Q: Which surface of the target, a phage tail assembly chaperone-like domain-containing protein, does this nanobody cover?

Target sequence: MARPTQDDFAVFTTRPKISTRDNDESSPTFGQRVVRDFTDAEWDDAKASAQYEIDNWDEAQLGRIRGERDYLLQQSDWAINNDSPLSSADQASVTTWRQELRDLPTSEADVADIVIPACPVSGVVDR

Starting nanobody: QVQLVESGGGLVQPGRSLRLSCAASGYPLYYYQMAWYRQAPGKQRELVASIILNTLIEYADSVKGRFTISRDNGKNTVYLQMNSLKPEDTAVYYCNVNLDEYWGQGTQVTVSS

This is the structural model for those sequences.
Amino acid sequence: MARPTQDDFAVFTTRPKISTRDNDESSPTFGQRVVRDFTDAEWDDAKASAQYEIDNWDEAQLGRIRGERDYLLQQSDWAINNDSPLSSADQASVTTWRQELRDLPTSEADVADIVIPACPVSGVVDR
Amino acid sequence: QVQLVESGGGLVQPGRSLRLSCAASGYPLYYYQMAWYRQAPGKQRELVASIILNTLIEYADSVKGRFTISRDNGKNTVYLQMNSLKPEDTAVYYCNVNLDEYWGQGTQVTVSS
Repeated sequence: MARPTQDDFAVFTTRPKISTRDNDESSPTFGQRVVRDFTDAEWDDAKASAQYEIDNWDEAQLGRIRGERDYLLQQSDWAINNDSPLSSADQASVTTWRQELRDLPTSEADVADIVIPACPVSGVVDR
Repeated sequence: QVQLVESGGGLVQPGRSLRLSCAASGYPLYYYQMAWYRQAPGKQRELVASIILNTLIEYADSVKGRFTISRDNGKNTVYLQMNSLKPEDTAVYYCNVNLDEYWGQGTQVTVSS
């Protein structure tokens, strides 16, 4: 997954429009929905918000990766339990995969290059 | 590239509540407007609620005081809390991001005794 840049956000080059209800009782469009441009202040705020997402992407991506890792580990606990119905070979494969999951956030120099490995045994997780 | 997934719909009795969720994923992650629309059979799609720049909130007159739109800080999820549901609220509810730019597939809400 690639890091976002300003080129990924139209807001840096194009003034957004919004649709709002016209609440001016003297307006010929009173009570109707109208489309207007962002004000300069609204546009500046939108650019700042988009830039914040860019600037904080690595931290956010790490949170998503840790969440998915923890989910997959929880979903696969049954597969390596002493009472597991899986074969010894399949249990070994799942055990190796679970260790790859545990190693993820600390093993990559670049967050954008982290790939969550798929479970090698069918039916163990629901994704 | 943005995917929107609505959830929380269902069949409920009049007077009950539902909470709809819309999770956004993909690029871009910045959303300056998030909204809920609904469409009942044989009717045009109508705005239910919108939140723009996390500050400007609008509701359809028919839902004011009963529905609340909110956005989860630090996450790309918008909610619609629907209280005191009436049969006329029956519709497919659609999540919308950035003024018609992105739409979800919709979630059915049915209010019936």

A: It covers a set of strands and the neighboring helices and loops. CDR1 lies against target F9, P16 and the helix bearing A46, S49 and A50. CDR2 and CDR3 meet the target strand from K17 to R21, and binder E58 pairs with target R33. Numbering is sequential along each chain, not by an antibody scheme. All structures and binding outcomes here are computed predictions, not laboratory measurements.

Q: What does P28N+L56R+L99P do to the starting nanobody?

A: It is predicted to improve binding and becomes the running best. In CDR1, P28 only grazes target F9, whereas N28 packs against it and forms backbone hydrogen bonds with D8 and A10, plausibly helped by the backbone NH that proline lacks. In CDR3, P99 keeps leucine's contacts with target K17 and I18 and adds S19 and V35. R56 stays marginal. The pose also shifts, so no single swap earns the credit.

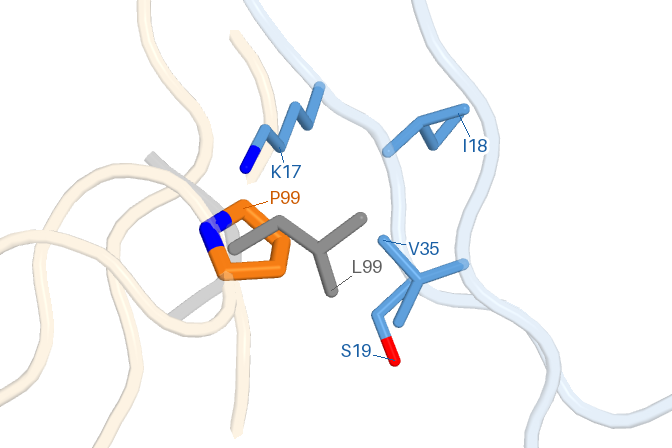
L99P beside target K17, I18, S19 and V35, with the old binder laid onto the new pose, the old side chain gray, the new orange and the target's residues blue. These views use one predicted model apiece and draw its polar contacts as dashes; the description keeps to bonds found in a majority of the models.

Q: What about L29G+P99A?

A: The predicted effect is strongly negative. No reliable pose emerges, leaving only the old contacts as a guide. Alanine may cover the target strand less well than P99, and glycine may loosen CDR1, although L29 only brushes target A10.

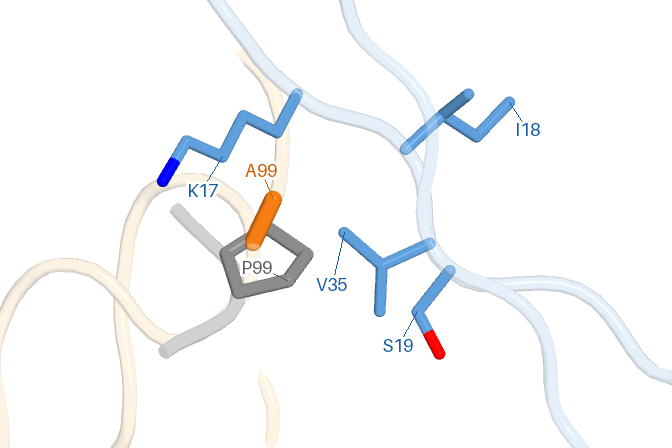
P99A laid onto the earlier pose, with target K17, I18, S19 and V35.

Q: And N98P+P99I?

A: This mutant is predicted to impair binding. I99 reaches the same target residues as P99, but P98 loses asparagine's hydrogen bond to the backbone of target K17, and the pose moves. Proline cannot donate such a bond, which may explain the loss.

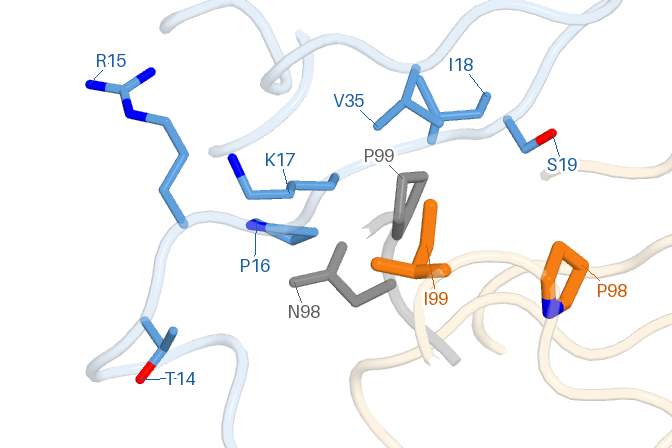
N98P+P99I with target T14 through S19 and V35.

Q: How does Y27K+I57T fare?

A: It is predicted to be helpful, and both swaps join the running best. In CDR1, K27 rests on target A10 as tyrosine does, and adds a hydrogen bond to the backbone of D7. A positive side chain plausibly suits the acidic target D7 and D8. Binder position 57 has no lasting contact before or after, though an indirect contribution is possible.

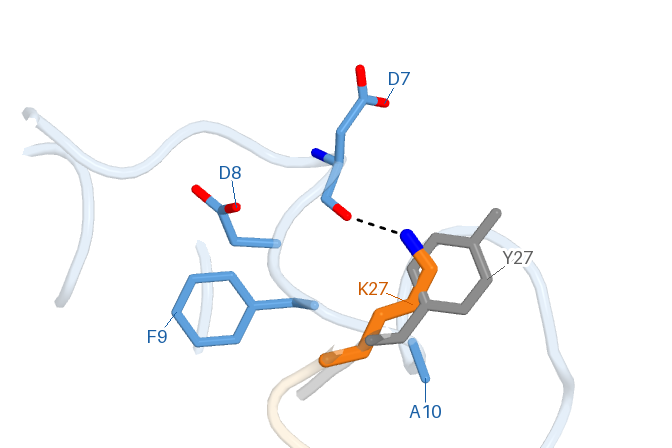
Y27K with target D7, D8, F9 and A10.

Q: What happens with Y31I+S50D+E58M?

A: It is predicted to impair binding severely. The mutant cannot be placed with confidence, but it removes Y31, which packs on target V11 and the A46 to A50 helix, and E58, which bonds to target R33 and the R21 backbone. Either loss could matter, as could the new charge at binder position 50.

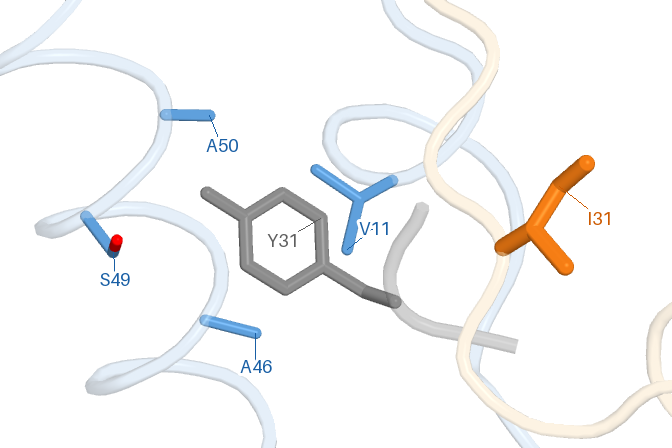
Y31I laid onto the earlier pose, with target V11, A46, S49 and A50.

Q: And Q33R+E58Q?

A: The predicted effect is strongly negative, with no dependable pose. Binder Q33, at the end of CDR1, hydrogen-bonds to the backbone of target S19, where arginine may be too long. Q58 keeps roughly glutamate's shape but lacks the charge for a salt bridge with target R33.

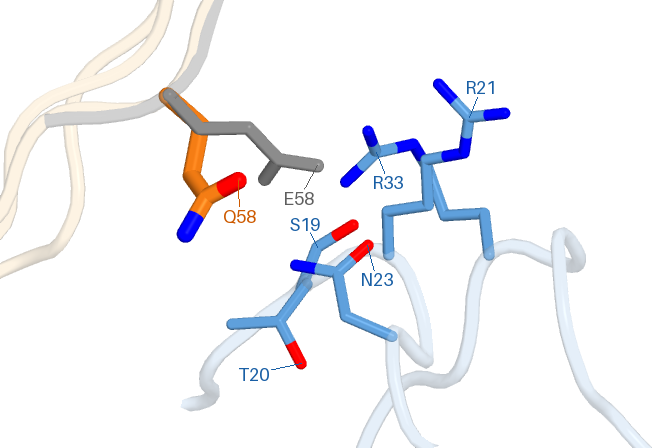
E58Q laid onto the earlier pose, with target S19, T20, R21, N23 and R33.

Q: What does N28S+E58N do?

A: It is predicted to be harmful. S28 preserves the backbone bonds to target D8 and A10 and the packing on F9. N58, however, loses hold of target R21 and R33, and the salt bridge from binder D61 to target R21 also goes. That points to the shorter, neutral residue in CDR2 as the likelier cause.

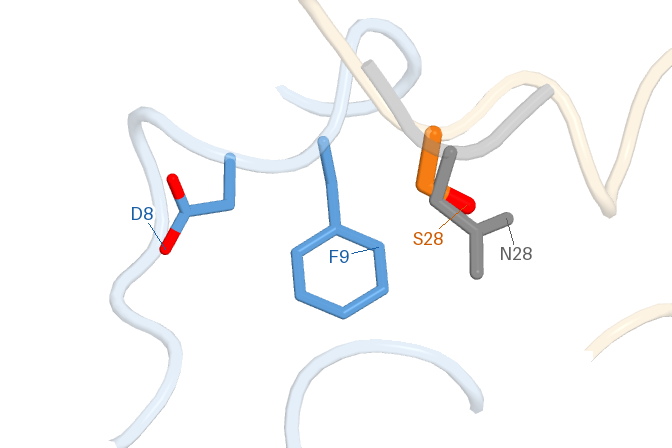
N28S with target D8 and F9.

Q: How about Y31F+Y32D+R56Y?

A: This mutant is predicted to impair binding greatly, and its pose is uncertain. F31 lacks the hydroxyl for hydrogen bonds to target S49 and A50, while D32 puts a small charged group in place of a ring lying on target A10, T14 and P16. Losing that ring seems costly, though changing the peripheral R56 may also contribute.

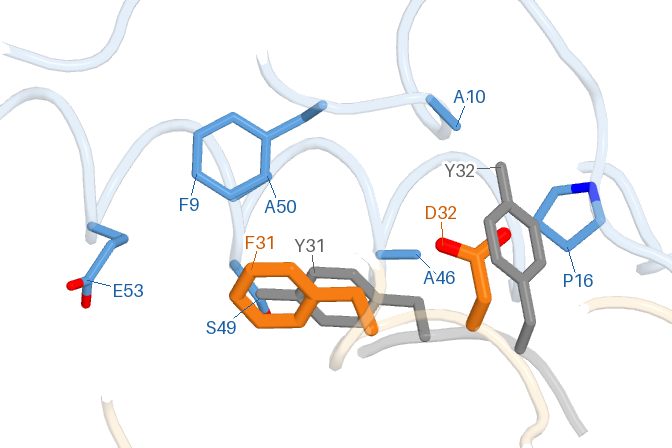
Y31F+Y32D with target F9, A10, P16, A46, S49, A50 and E53.

Q: What comes of K27Y+P99L?

A: The predicted effect is negative. Both swaps restore starting residues: Y27 gives up the bond to the target D7 backbone, and L99 touches target K17 and S19 but no longer I18. This fits useful roles for K27 and P99 without separating them.

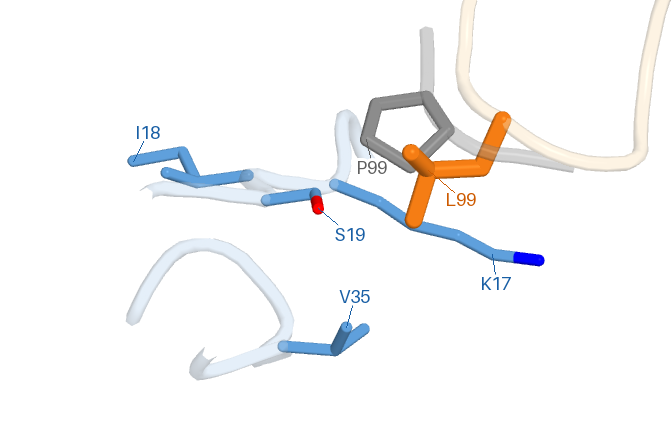
P99L with target K17, I18, S19 and V35.

Q: And R56V+E58D+N98Y?

A: It is predicted to be very harmful. D58 forms salt bridges with target R21 and R33 but loses the R21 backbone bond. Y98 trades hydrogen bonds to the target R15 and K17 backbone for packing on K17 and V35, and V56 makes no stable contact. Charge pairing and bulk apparently cannot replace bonds to the target backbone.

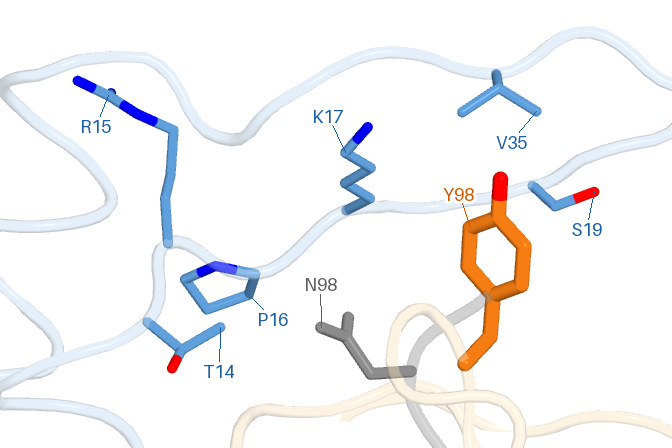
N98Y with target T14 through K17, S19 and V35.

Q: What about Y31L+S50Y+I52V?

A: It is predicted to impair binding. L31 keeps only target A46 from tyrosine's broad footprint. In CDR2, V52 packs on target I18 and Y50 skims S19 and T20, while binder E58 loses its bond to the target R21 backbone. The modest new packing probably fails to offset these losses.

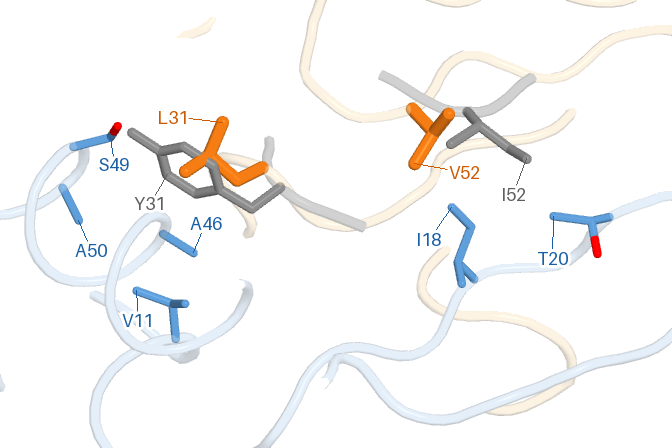
Y31L+I52V with target V11, I18, T20, A46, S49 and A50.

Q: How does Q33K+R56K turn out?

A: The predicted effect is strongly negative, and no convincing pose is found. R56K conserves charge at a position with little contact, so suspicion falls on Q33K. Like arginine, lysine may fit poorly against target S19, on a strand already carrying positive K17 and R21.

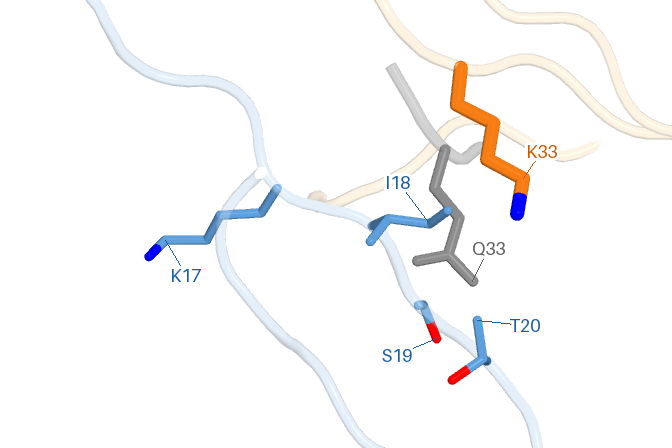
Q33K with target K17, I18, S19 and T20.

Q: And N98G+E101I?

A: This CDR3 mutant is predicted to be harmful. G98 bonds to target K17 through its own backbone but loses asparagine's bond to R15 and packing on P16. I101 touches target T14 just as glutamate does, so the missing N98 side chain is the more evident explanation.

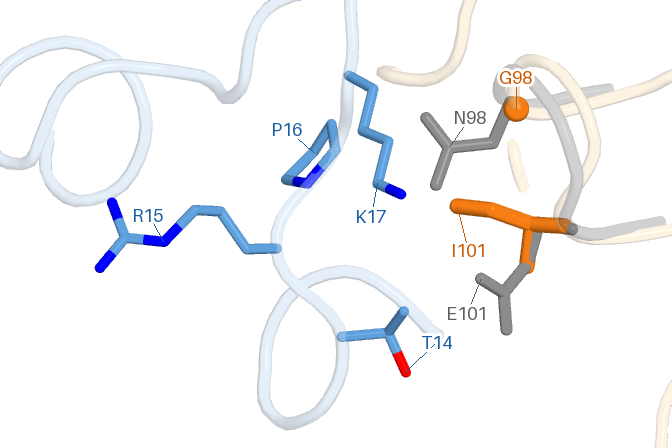
N98G+E101I with target T14, R15, P16 and K17.

Q: What does Y30S+Y32F do?

A: It is predicted to improve binding and becomes the running best. F32 gives up tyrosine's hydrogen bonds to the target backbone but packs on target V11 as well as A10, T14 and P16, a largely nonpolar patch. Binder position 30 has no persistent contact either way, and Y31 loses its bond to target S49. The contacts do not readily explain the gain.

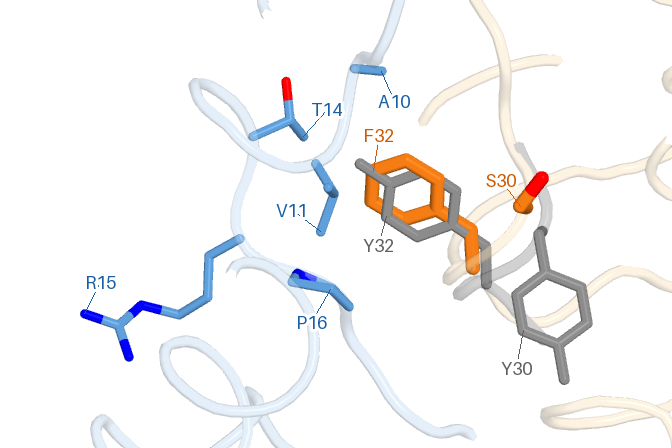
Y30S+Y32F with target A10, V11, T14, R15 and P16.

Q: What about K27L+N28D+P99L?

A: It is predicted to impair binding severely, leaving no trustworthy pose. Leucine cannot make lysine's side-chain bond to target D7, D28 brings negative charge near target D7 and D8, and L99 removes proline's rigidity against the strand. Any of these could contribute.

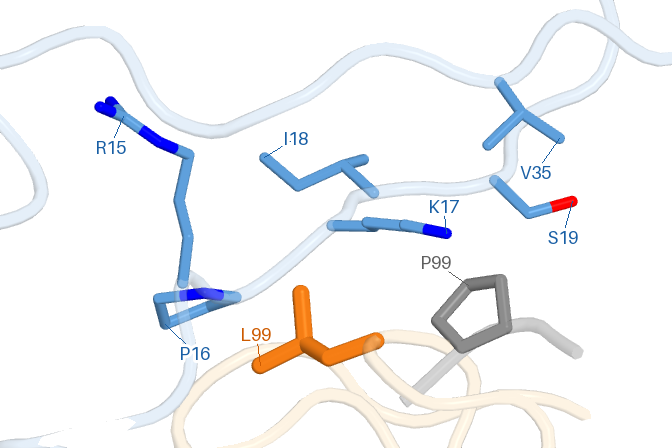
P99L laid onto the earlier pose, with target R15 through S19 and V35.

Q: And F32Y+L53G?

A: It is predicted to be harmless but no real help, so the running best stays. Y32 regains bonds to the backbone of target A10, V11 and T14, while binder Y31 and E58 lose theirs to target A50 and R21. Binder position 53 has no steady partner in either form. Either aromatic ring seems acceptable at position 32.

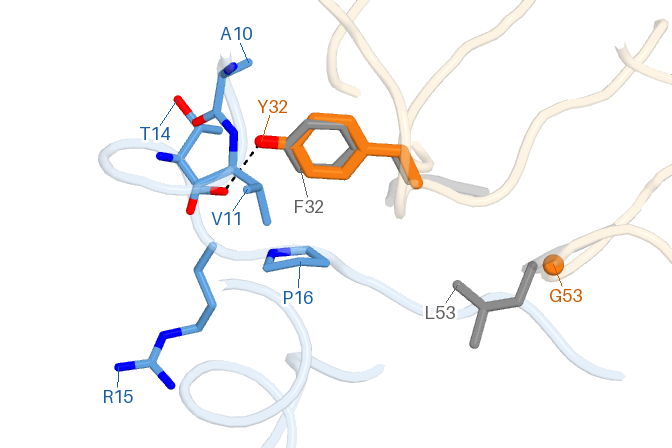
F32Y+L53G with target A10, V11, T14, R15 and P16.

Q: How does F32R+I52L fare?

A: The predicted effect is strongly negative. R32 only grazes target A10, abandoning the patch that phenylalanine covers, and binder N98 loses target R15 and P16. L52 gains packing on target I18 and F38, apparently too little to compensate for the missing ring.

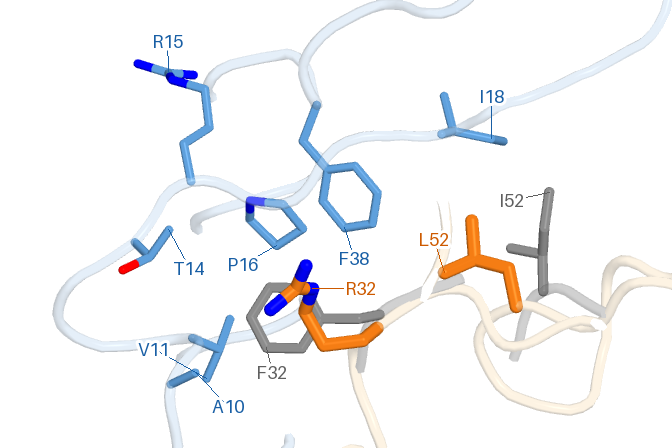
F32R+I52L with target A10, V11, T14 through P16, I18 and F38.

Q: What happens with K27Y+N28P+F32Y?

A: It is predicted to be very harmful. Y27 and P28 both touch target F9, but the hydrogen bonds to the backbone of D7, D8 and A10 disappear. Since Y32 is tolerated elsewhere, the swaps at 27 and 28 are the likely cause.

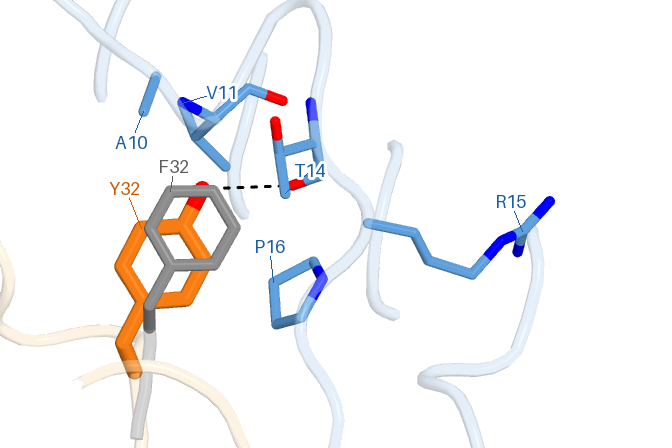
F32Y with target A10, V11, T14, R15 and P16.

Q: Which design comes out best overall?

A: The one carrying Y27K+P28N+Y30S+Y32F+L56R+I57T+L99P. It is predicted to bind far better than the start, with moderate confidence in the modelled interface.

Final nanobody: QVQLVESGGGLVQPGRSLRLSCAASGKNLSYFQMAWYRQAPGKQRELVASIILNTRTEYADSVKGRFTISRDNGKNTVYLQMNSLKPEDTAVYYCNVNPDEYWGQGTQVTVSS

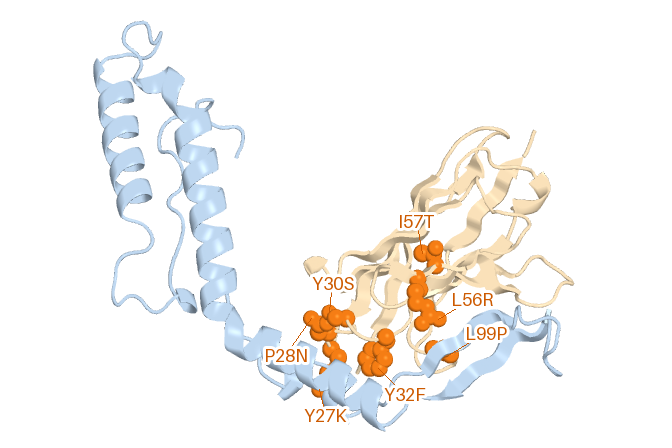
The whole final complex, with the target pale blue, the binder pale orange and side chains that differ from the start as orange spheres.

Q: What does this target want from a binder?

A: The predictions favor hydrogen bonds to its exposed backbone, supported by aromatic packing, though every mutant combines swaps and individual roles are inferred. In CDR1, they favor lysine at 27 near target D7 and a residue at 28, such as asparagine, whose backbone can pair with target D8 and A10. Tyrosine at 31 suits the target helix, and phenylalanine or tyrosine at 32 covers the patch around target P16.

Along the strand, they favor binder Q33 and N98 as neutral hydrogen-bond partners, P99 for compact packing, and E58 for the length and charge to reach both the target R21 backbone and R33. They disfavor proline at binder 28 or 98, aliphatic residues at 31, charge at 32, positive residues at 33, and replacements for E58, N98 or P99.